# Exploring a minibinder for a Mut7-C RNAse domain-containing protein

The target is a Mut7-C RNAse domain-containing protein, or possibly one domain of it: MTKIIVDGMLGNVAKWLRLLGIDTYYERDLEDDKLIELASKYNAILITGDEELSFKAFRKNIKVILLKNKLTKKSMIKKVLSELNINKNNLEIGSRCIRCNNLLKPIDKNLISNKLPKKIIENNDEFWYCDKCDKIYWYGSHWRNIEKELNEILA

The starting design is an 85-residue minibinder: NSVDEALISDPELRALVAEFRALRREYRRLRRAGAPQEELSEVFERIRRVRREIARLLYREYPNVADFIRKQMRFIGFPGGALQQ

Predicted starting complex, target first:
């Protein structure tokens, strides 16, 4: 199983990889030496935009994906998918909490009906839950923007 | 809005969507009943396997990426958004 660690400066990249269902380790404030230590310990691929960190990790035989500053976010995500040889039809899109990487579990609508506005409960049949973040997820109106972005990334 | 599986014309896709929805109902029932974590995990892994098979069929049937994403969203009820007021 390929483990992926994302540099703290690439939080948006980590969020999108998690949205695609990819198991993505990310913490905002890890020092370079700690990132290298974790990547070595877990035999993980390090994703970074930092050339100095990339060089340092390479010297320690850590596999690195370097995302150049000029790349758009969409191009960065496309590059990651390509270098990891990820087959897009095997992606579990929407399966992970974008905040904490945990797999989302189905939850009975009746257990949460008093925690959300009535319109949301009435307009949606299926709800998913992150038991680590205690957050509820559903197919809402903002998914139209996400679908547009995903179409561009996966084209 | 979830697609009524009876209206899905492809029999293989129809069967998988029905299986996914049945497993999701079973997971919810077991969770409500306080079932052991091992049992919940087993059902959840079956849900994930069926979800991946649905994705493979949808991509084959809908090679246009926008259509694929939209159908996957509608058939398996993707999460999206935070708690909003």
């Amino acid at each position: 199983m390929t483990k992926i660690i994302v540099d703290g400066m690439l939080g948006n990249v980590a969020k999108w990889l998690r949205l695609l269902g990819i198991d993505t380790y990310y913490e905002r404030d890890l020092e370079d030496d700690k990132l290298i230590e974790l990547a070595s310990k877990y035999n993980a691929i390090l994703i970074t935009g930092d050339e100095e960190l990339s060089f340092k990790a390479f010297r320690k035989n850590i596999k690195v994906i370097l995302l150049k500053n000029k790349l758009t976010k969409k191009s960065m995500i496309k590059k990651v998918l390509s270098e990891l040889n990820i087959n897009k039809n095997n992606l579990e899109i929407g399966s992970r909490c974008i905040r904490c990487n945990n797999l989302l579990k189905p939850i009975d609508k009746n257990l949460i009906s008093n925690k959300l506005p009535k319109k949301i409960i009435e307009n949606n049949d299926e709800f998913w839950y992150c038991d680590k973040c205690d957050k509820i997820y559903w197919y809402g109106s903002h998914w139209r923007n996400i679908e547009k972005e995903l179409n561009e990334i996966l084209a | 809005n979830s697609v009524d599986e009876a209206l899905i014309s492809d029999p293989e896709l129809r069967a998988l969507v029905a299986e996914f929805r049945a497993l999701r109902r079973e997971y919810r029932r077991l969770r409500r009943a306080g079932a052991p974590q091992e049992e919940l995990s087993e059902v959840f892994e079956r849900i994930r396997r069926v979800r991946r098979e649905i994705a493979r069929l949808l991509y084959r049937e809908y090679p246009n990426v926008a259509d694929f994403i939209r159908k996957q969203m509608r058939f398996i009820g993707f999460p999206g958004g935070a708690l909003q007021q």

The binder meets the target with three helices and a C-terminal loop. Helix 1 lies along the target loop around Pro106, with arginines reaching the target's Asp108 and Glu126. Helix 2 runs past the target's Leu103, Glu92 and Asn89. Helix 3 rests against the target helix bearing Trp143, Glu147 and Asn151, while the binder's terminal loop sits among the target's Gly94, Trp128 and Tyr139.

Each trial makes one substitution in the running best, which at first is the starting design. All structures and outcomes here are computed predictions, and none has been checked by experiment.

## Trial 1: G80E

G80E, in the binder's terminal loop, is predicted to destabilize the complex. Gly80 forms a backbone-to-backbone hydrogen bond with the target's Trp138. Glutamate keeps that bond, lies against the target's Gly140 and His142, and hydrogen-bonds to the His142 backbone. Further away, the binder's Arg31 and Phe78 gain contacts, while its Arg28 loses a salt bridge to the target's Glu126.

The local gains do not explain the result. The lost salt bridge, or the loss of glycine's backbone freedom, may outweigh them. Gly80 stays.

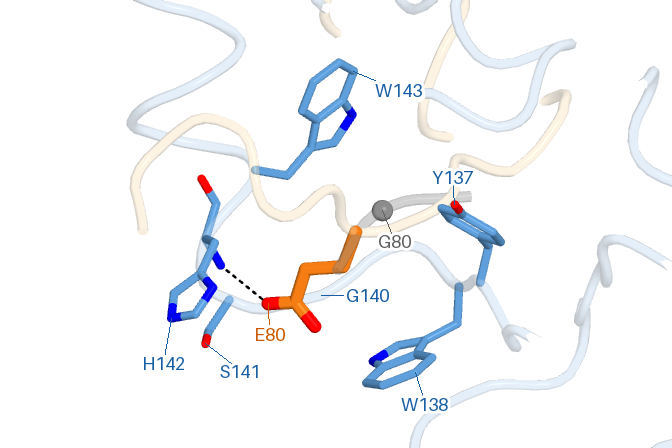
G80E beside the target's Trp138, Gly140 and His142, with the old side chain in gray, the new one in orange and target residues in blue. Throughout, dashed lines are the polar contacts of just the one model drawn; the description keeps to bonds found in a majority of the models.

## Trial 2: R32H

With R32H in helix 1, predicted affinity is about the same. The binder's Arg32 makes a salt bridge with the target's Asp108, whereas the shorter, mostly neutral histidine has no lasting contact with the target. That ion pair seems to contribute little, as is common when water competes for both charges. With nothing gained, the running best keeps arginine.

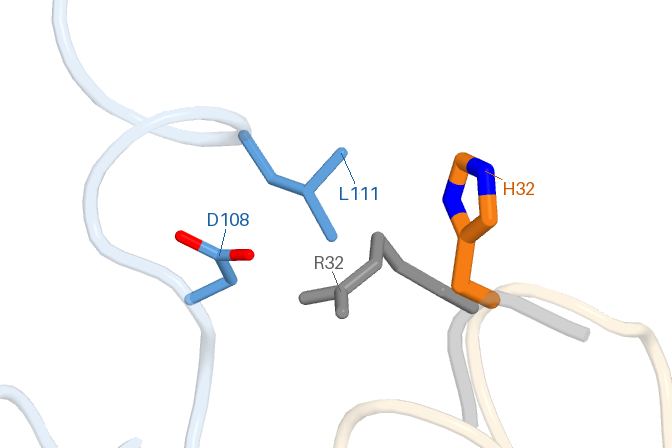
R32H near the target's Asp108 and Leu111.

## Trial 3: F78P

F78P, in the terminal loop, is expected to hurt badly. The binder's Phe78 nestles against the target's Ile93, Gly94 and Trp143, and its backbone hydrogen-bonds to that of the target's Tyr139. The proline variant yields no reliable bound structure, so its contacts are unknown. Proline removes the aromatic ring and the backbone NH while restricting the loop's shape, and any of these could matter. Phenylalanine is retained.

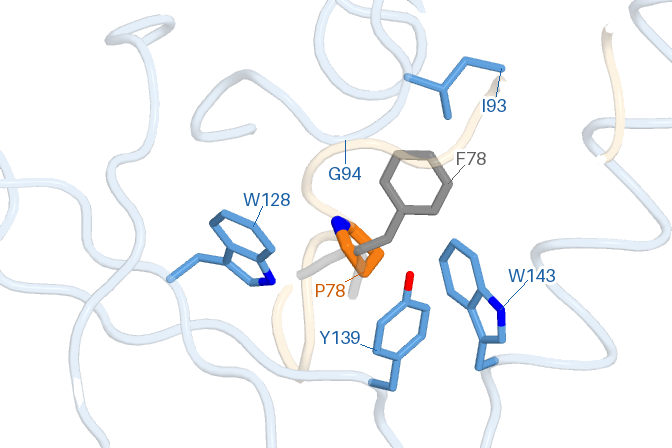
F78P among the target's Ile93, Gly94, Trp128, Tyr139 and Trp143.

## Trial 4: R56A

Computed binding goes down with R56A in helix 2. The binder's Arg56 only grazes the target's Asn89, and alanine does the same. The one other change is a new contact between the binder's Leu83 and the target's Ile146, so the contacts offer no clear explanation. Arginine might help through its charge or by supporting the binder's own fold, and it remains in place.

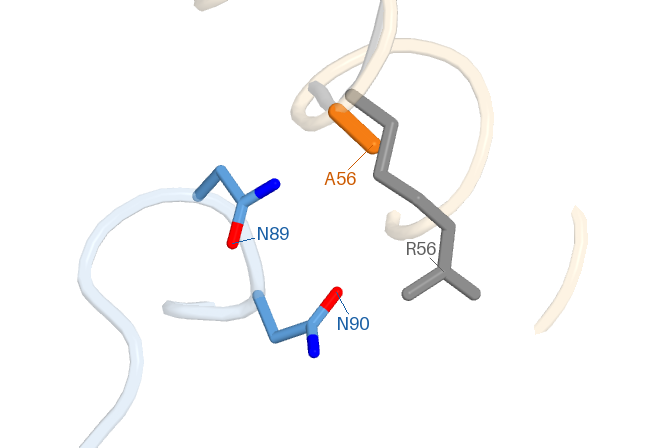
R56A next to the target's Asn89 and Asn90.

## Trial 5: I69Y

The calculation disfavors I69Y in helix 3. The binder's Ile69 fits against the target's Glu147 and Leu150. Tyrosine still touches Glu147 and reaches the target's Ile93 and Trp143, but gives up Leu150. A compact aliphatic group probably suits this meeting of helices better than a long ring with a polar tip, so the longer reach brings no benefit. The substitution is dropped.

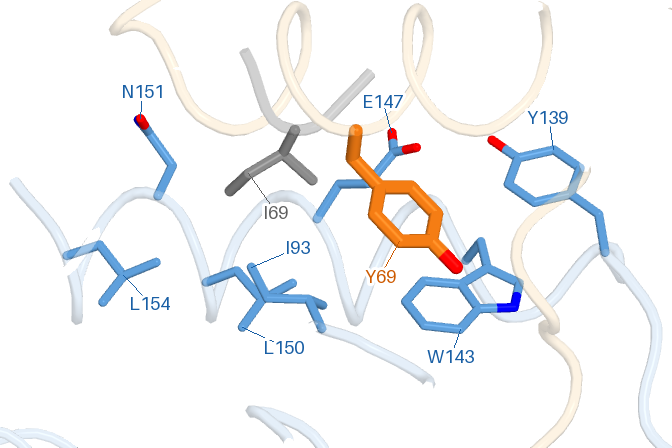
I69Y with the target's Ile93, Trp143, Glu147 and Leu150.

## Trial 6: A66P

A66P, near the start of helix 3, is predicted to destabilize the complex severely. The binder's Ala66 sits against the target's Asn151 and hydrogen-bonds to it through the backbone. With proline, the complex cannot be modelled with confidence. Proline often fits the first turn of a helix, but it has no amide hydrogen to donate, and its ring may crowd this close approach. Alanine is kept.

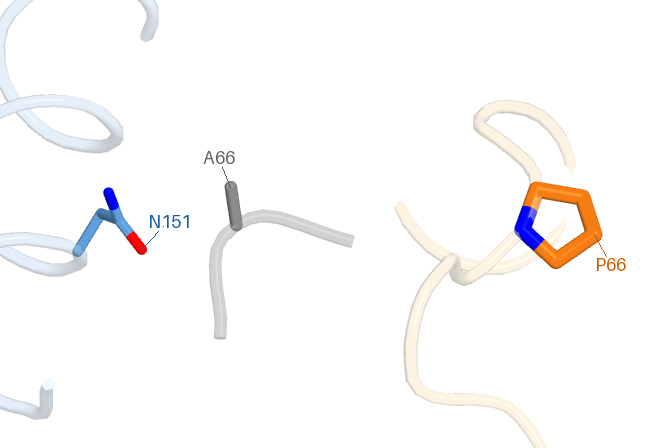
A66P beside the target's Asn151.

## Trial 7: Y27K

Predicted affinity is much lower with Y27K in helix 1. The binder's Tyr27 lies over the target's Lys105 and Pro106, and the lysine variant has no dependable placement on the target. An aromatic face is a good partner for both a proline ring and the hydrocarbon stem of a lysine. The substitution removes that face and may also bring a positive charge close to Lys105. Tyr27 stays.

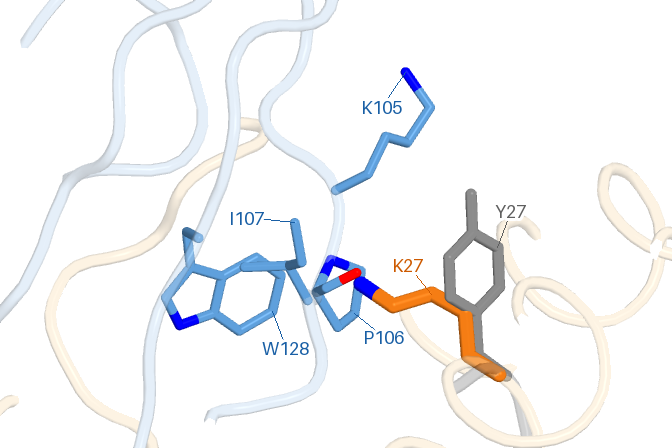
Y27K by the target's Lys105, Pro106, Ile107 and Trp128.

## Trial 8: P79G

P79G, in the terminal loop, leaves computed binding essentially unchanged. The binder's Pro79 tucks against the target's Gly94, Leu104, Trp128 and Tyr137, and its backbone hydrogen-bonds to the target's Trp143. Glycine merely brushes these residues and their neighbors.

Meanwhile, the binder's Phe78 gains a contact with the target's Trp128, which may make up for some of the loss. A well-surrounded residue is not necessarily an essential one. The running best still carries proline.

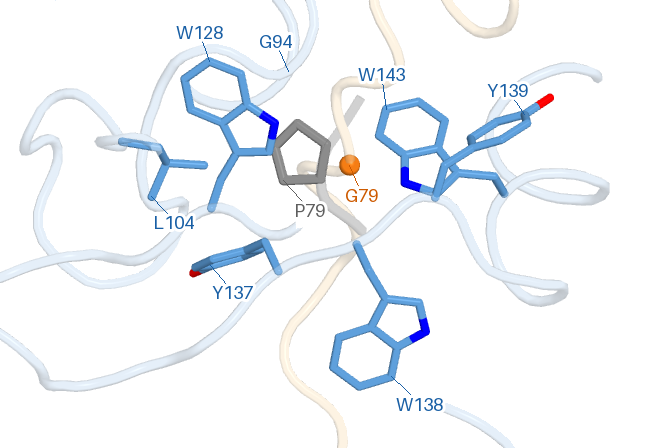
P79G amid the target's Gly94, Leu104, Trp128, Tyr137 and Trp143.

## Trial 9: A55M

The calculation strongly disfavors A55M in helix 2. The binder's Ala55 is only lightly in touch with the target's Asn89 and Leu91, and methionine gives no trustworthy model of the complex. A light contact need not mean spare room. The methyl group may be about all that fits, with a longer side chain pushing the helix away or disturbing the binder's packing. The position remains alanine.

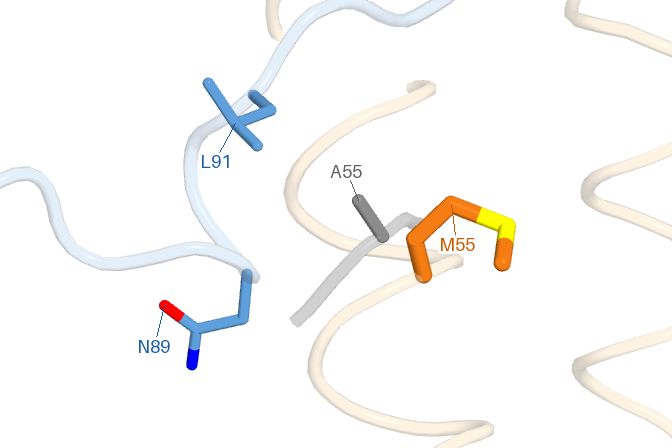
A55M near the target's Asn89 and Leu91.

## Trial 10: F44K

F44K, in helix 2, is expected to hurt a great deal. The binder's Phe44 covers the target's Leu103, Leu104, Lys105 and Pro106, a stretch offering plenty of hydrocarbon surface. No convincing bound arrangement emerges for lysine. A flexible, charged side chain is probably a poor replacement for a ring that fits this patch closely, especially next to the target's own lysine. The design holds on to Phe44.

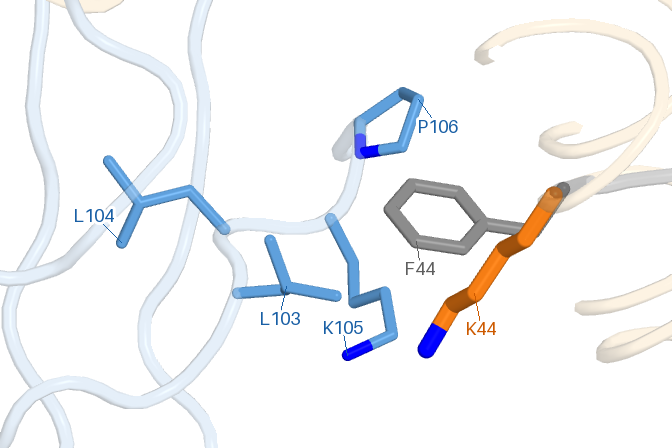
F44K against the target's Leu103, Leu104, Lys105 and Pro106.

## Trial 11: M73N

M73N, in helix 3, is predicted to stabilize the complex. The binder's Met73 contacts the target's Tyr139, Trp143 and Glu147, while asparagine touches only Tyr139. Other parts of the helix take over: the binder's Ile69 now meets the target's Tyr139 and Trp143, and its Ala66 meets the target's Glu147. Elsewhere, the binder's Phe20, Arg28 and Pro79 lose their packing against the target's Trp128, Asp108 and Leu104, respectively.

A plausible reading is that the shorter side chain lets helix 3 settle more comfortably on the target. The M73N design becomes the running best.

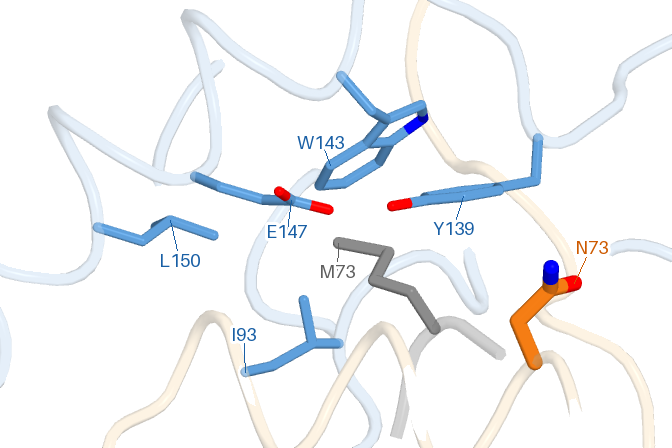
M73N with the target's Tyr139, Trp143 and Glu147.

## Trial 12: I76F

Computed binding goes down sharply when I76F is added at the end of helix 3. The binder's Ile76 has no persistent target contact, while Phe76 makes a backbone hydrogen bond to the target's Trp128. The binder's Phe20 and Arg24 also gain contacts with Trp128. However, its Arg24 leaves the target's Pro106, its Val65 leaves the target's Leu150, and its Pro63 loses a backbone hydrogen bond to the target's Lys88.

Such scattered changes suggest that the ring alters the binder's internal packing and shifts how it sits. Isoleucine is retained.

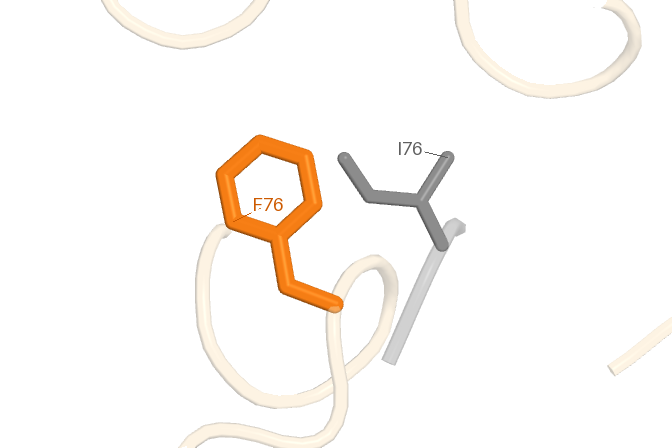
I76F, with no target residue near enough to be drawn.

## Trial 13: N73Y

With N73Y in helix 3, predicted affinity is far lower. The binder's Asn73 rests against the target's Tyr139, but the tyrosine variant cannot be placed with any certainty. The residues tried here follow a size trend, with asparagine favored over methionine and bulky tyrosine faring poorly. Space beside Tyr139 is probably limited, and Asn73 is carried forward.

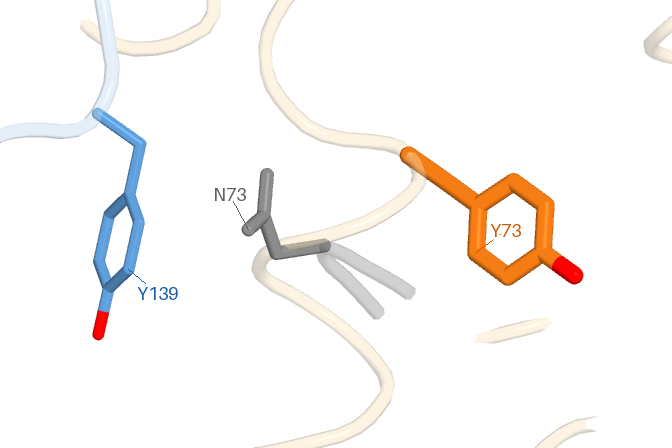
N73Y beside the target's Tyr139.

## Trial 14: Y59F

Y59F, in helix 2, is favored by the calculation. The binder's Tyr59 lies against the target's Lys88 and Asn89. Phenylalanine keeps those contacts and also reaches the target's Ile93, while the binder's Pro79 picks up the target's Ser95.

The tyrosine hydroxyl has no hydrogen-bond partner on the target. Removing it likely lets the ring approach the nonpolar Ile93 without the cost of burying a polar group. The running best now carries both M73N and Y59F.

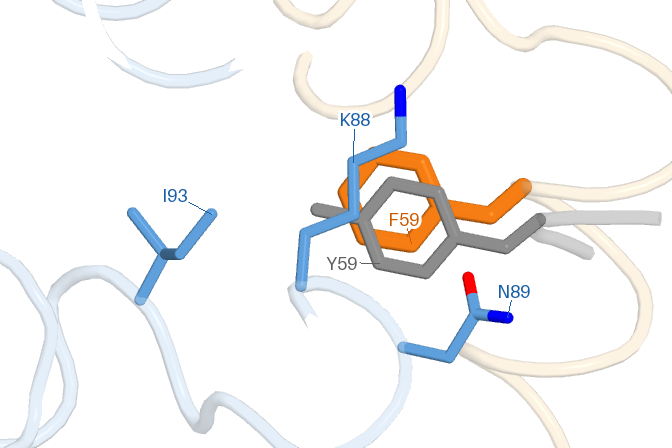
Y59F against the target's Lys88, Asn89 and Ile93.

## Trial 15: F44W

F44W, in helix 2, is predicted to destabilize the complex markedly. Where the binder's Phe44 spans the target's Leu103 through Pro106, tryptophan keeps Lys105 and Pro106 but trades both leucines for the target's Trp128. In helix 1, the binder's Tyr27 loses the target's Lys105 and its Arg24 loses Pro106, although its Arg28 gains a salt bridge to the target's Asp108.

The larger ring appears to sit differently and unsettle its neighbors. Together with F44K, this suggests that the patch needs the right shape as well as nonpolar character. Phenylalanine stays.

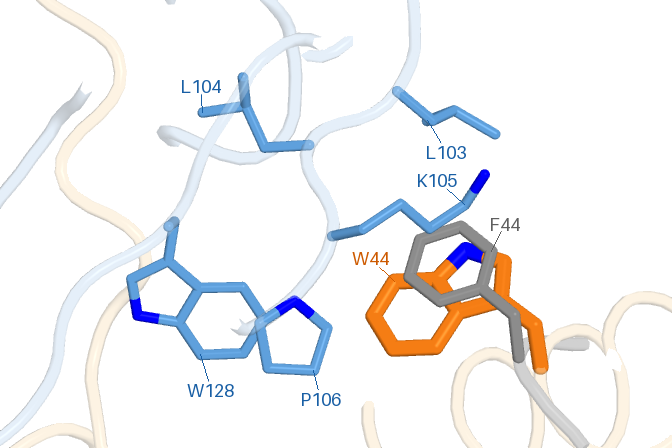
F44W with the target's Leu103, Leu104, Lys105, Pro106 and Trp128.

## Trial 16: F78P

F78P, now made alongside M73N and Y59F, is again expected to hurt badly. Here the binder's Phe78 leans on the target's Ile93, Gly94, Tyr139 and Trp143, and proline once more gives no reliable complex. In this background Phe78 shows no backbone hydrogen bond to Tyr139, so the missing ring or the constrained loop is the likelier common cause. The running best is unchanged.

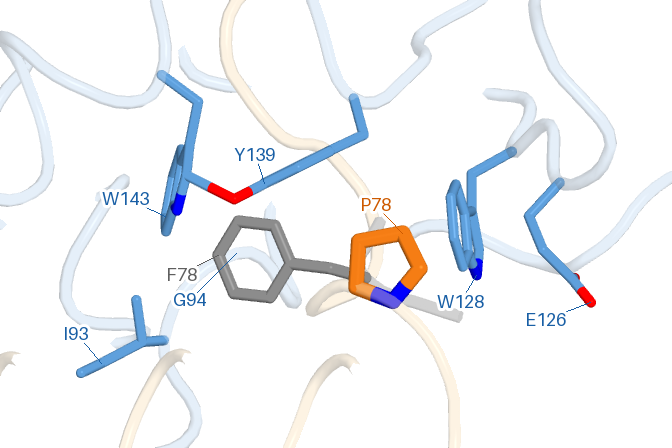
F78P in the terminal loop, surrounded by the target's Ile93, Gly94, Trp128, Tyr139 and Trp143.

## The final design

The best design overall combines M73N and Y59F: NSVDEALISDPELRALVAEFRALRREYRRLRRAGAPQEELSEVFERIRRVRREIARLLFREYPNVADFIRKQNRFIGFPGGALQQ

Its predicted affinity is much higher than that of the starting design, and its interface is modelled with confidence. Both retained substitutions make a side chain smaller.

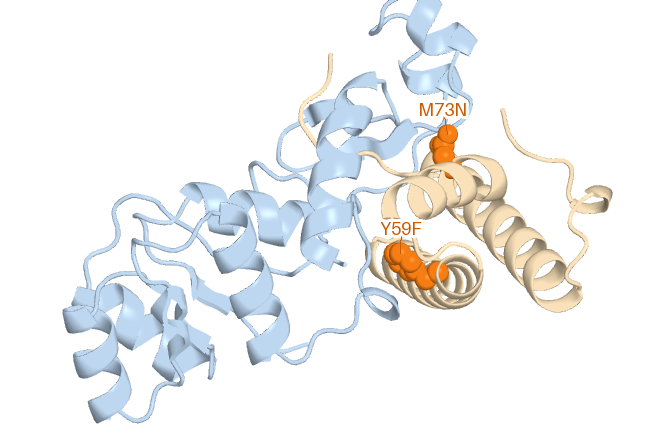
The final complex, with the target in pale blue, the binder in pale orange and the side chains that differ from the start as orange spheres.

## What this target wants from a binder

The predictions favor aromatic rings fitted to particular patches. The binder's Tyr27 and Phe44 cover the target's loop from Leu103 to Pro106, and its Phe78 sits between the target's Ile93 and Trp143. At binder position 59, phenylalanine is preferred to tyrosine beside the target's Lys88, Asn89 and Ile93.

Around these anchors, the calculations favor modest side chains in the binder: alanine at 55 and 66, isoleucine at 69 and 76, asparagine at 73 and glycine at 80. Binder arginines pair with the target's Glu92, Asp108, Glu126 and Glu147, though Arg32 appears replaceable, as does Pro79. Arg56 is preferred to alanine for reasons the contacts leave unclear.

The changes predicted to cost most are lysine at binder positions 27 and 44, proline at 66 and 78, and extra bulk at 44, 55, 73 and 76. In these models, a comfortable fit counts for more than added contacts.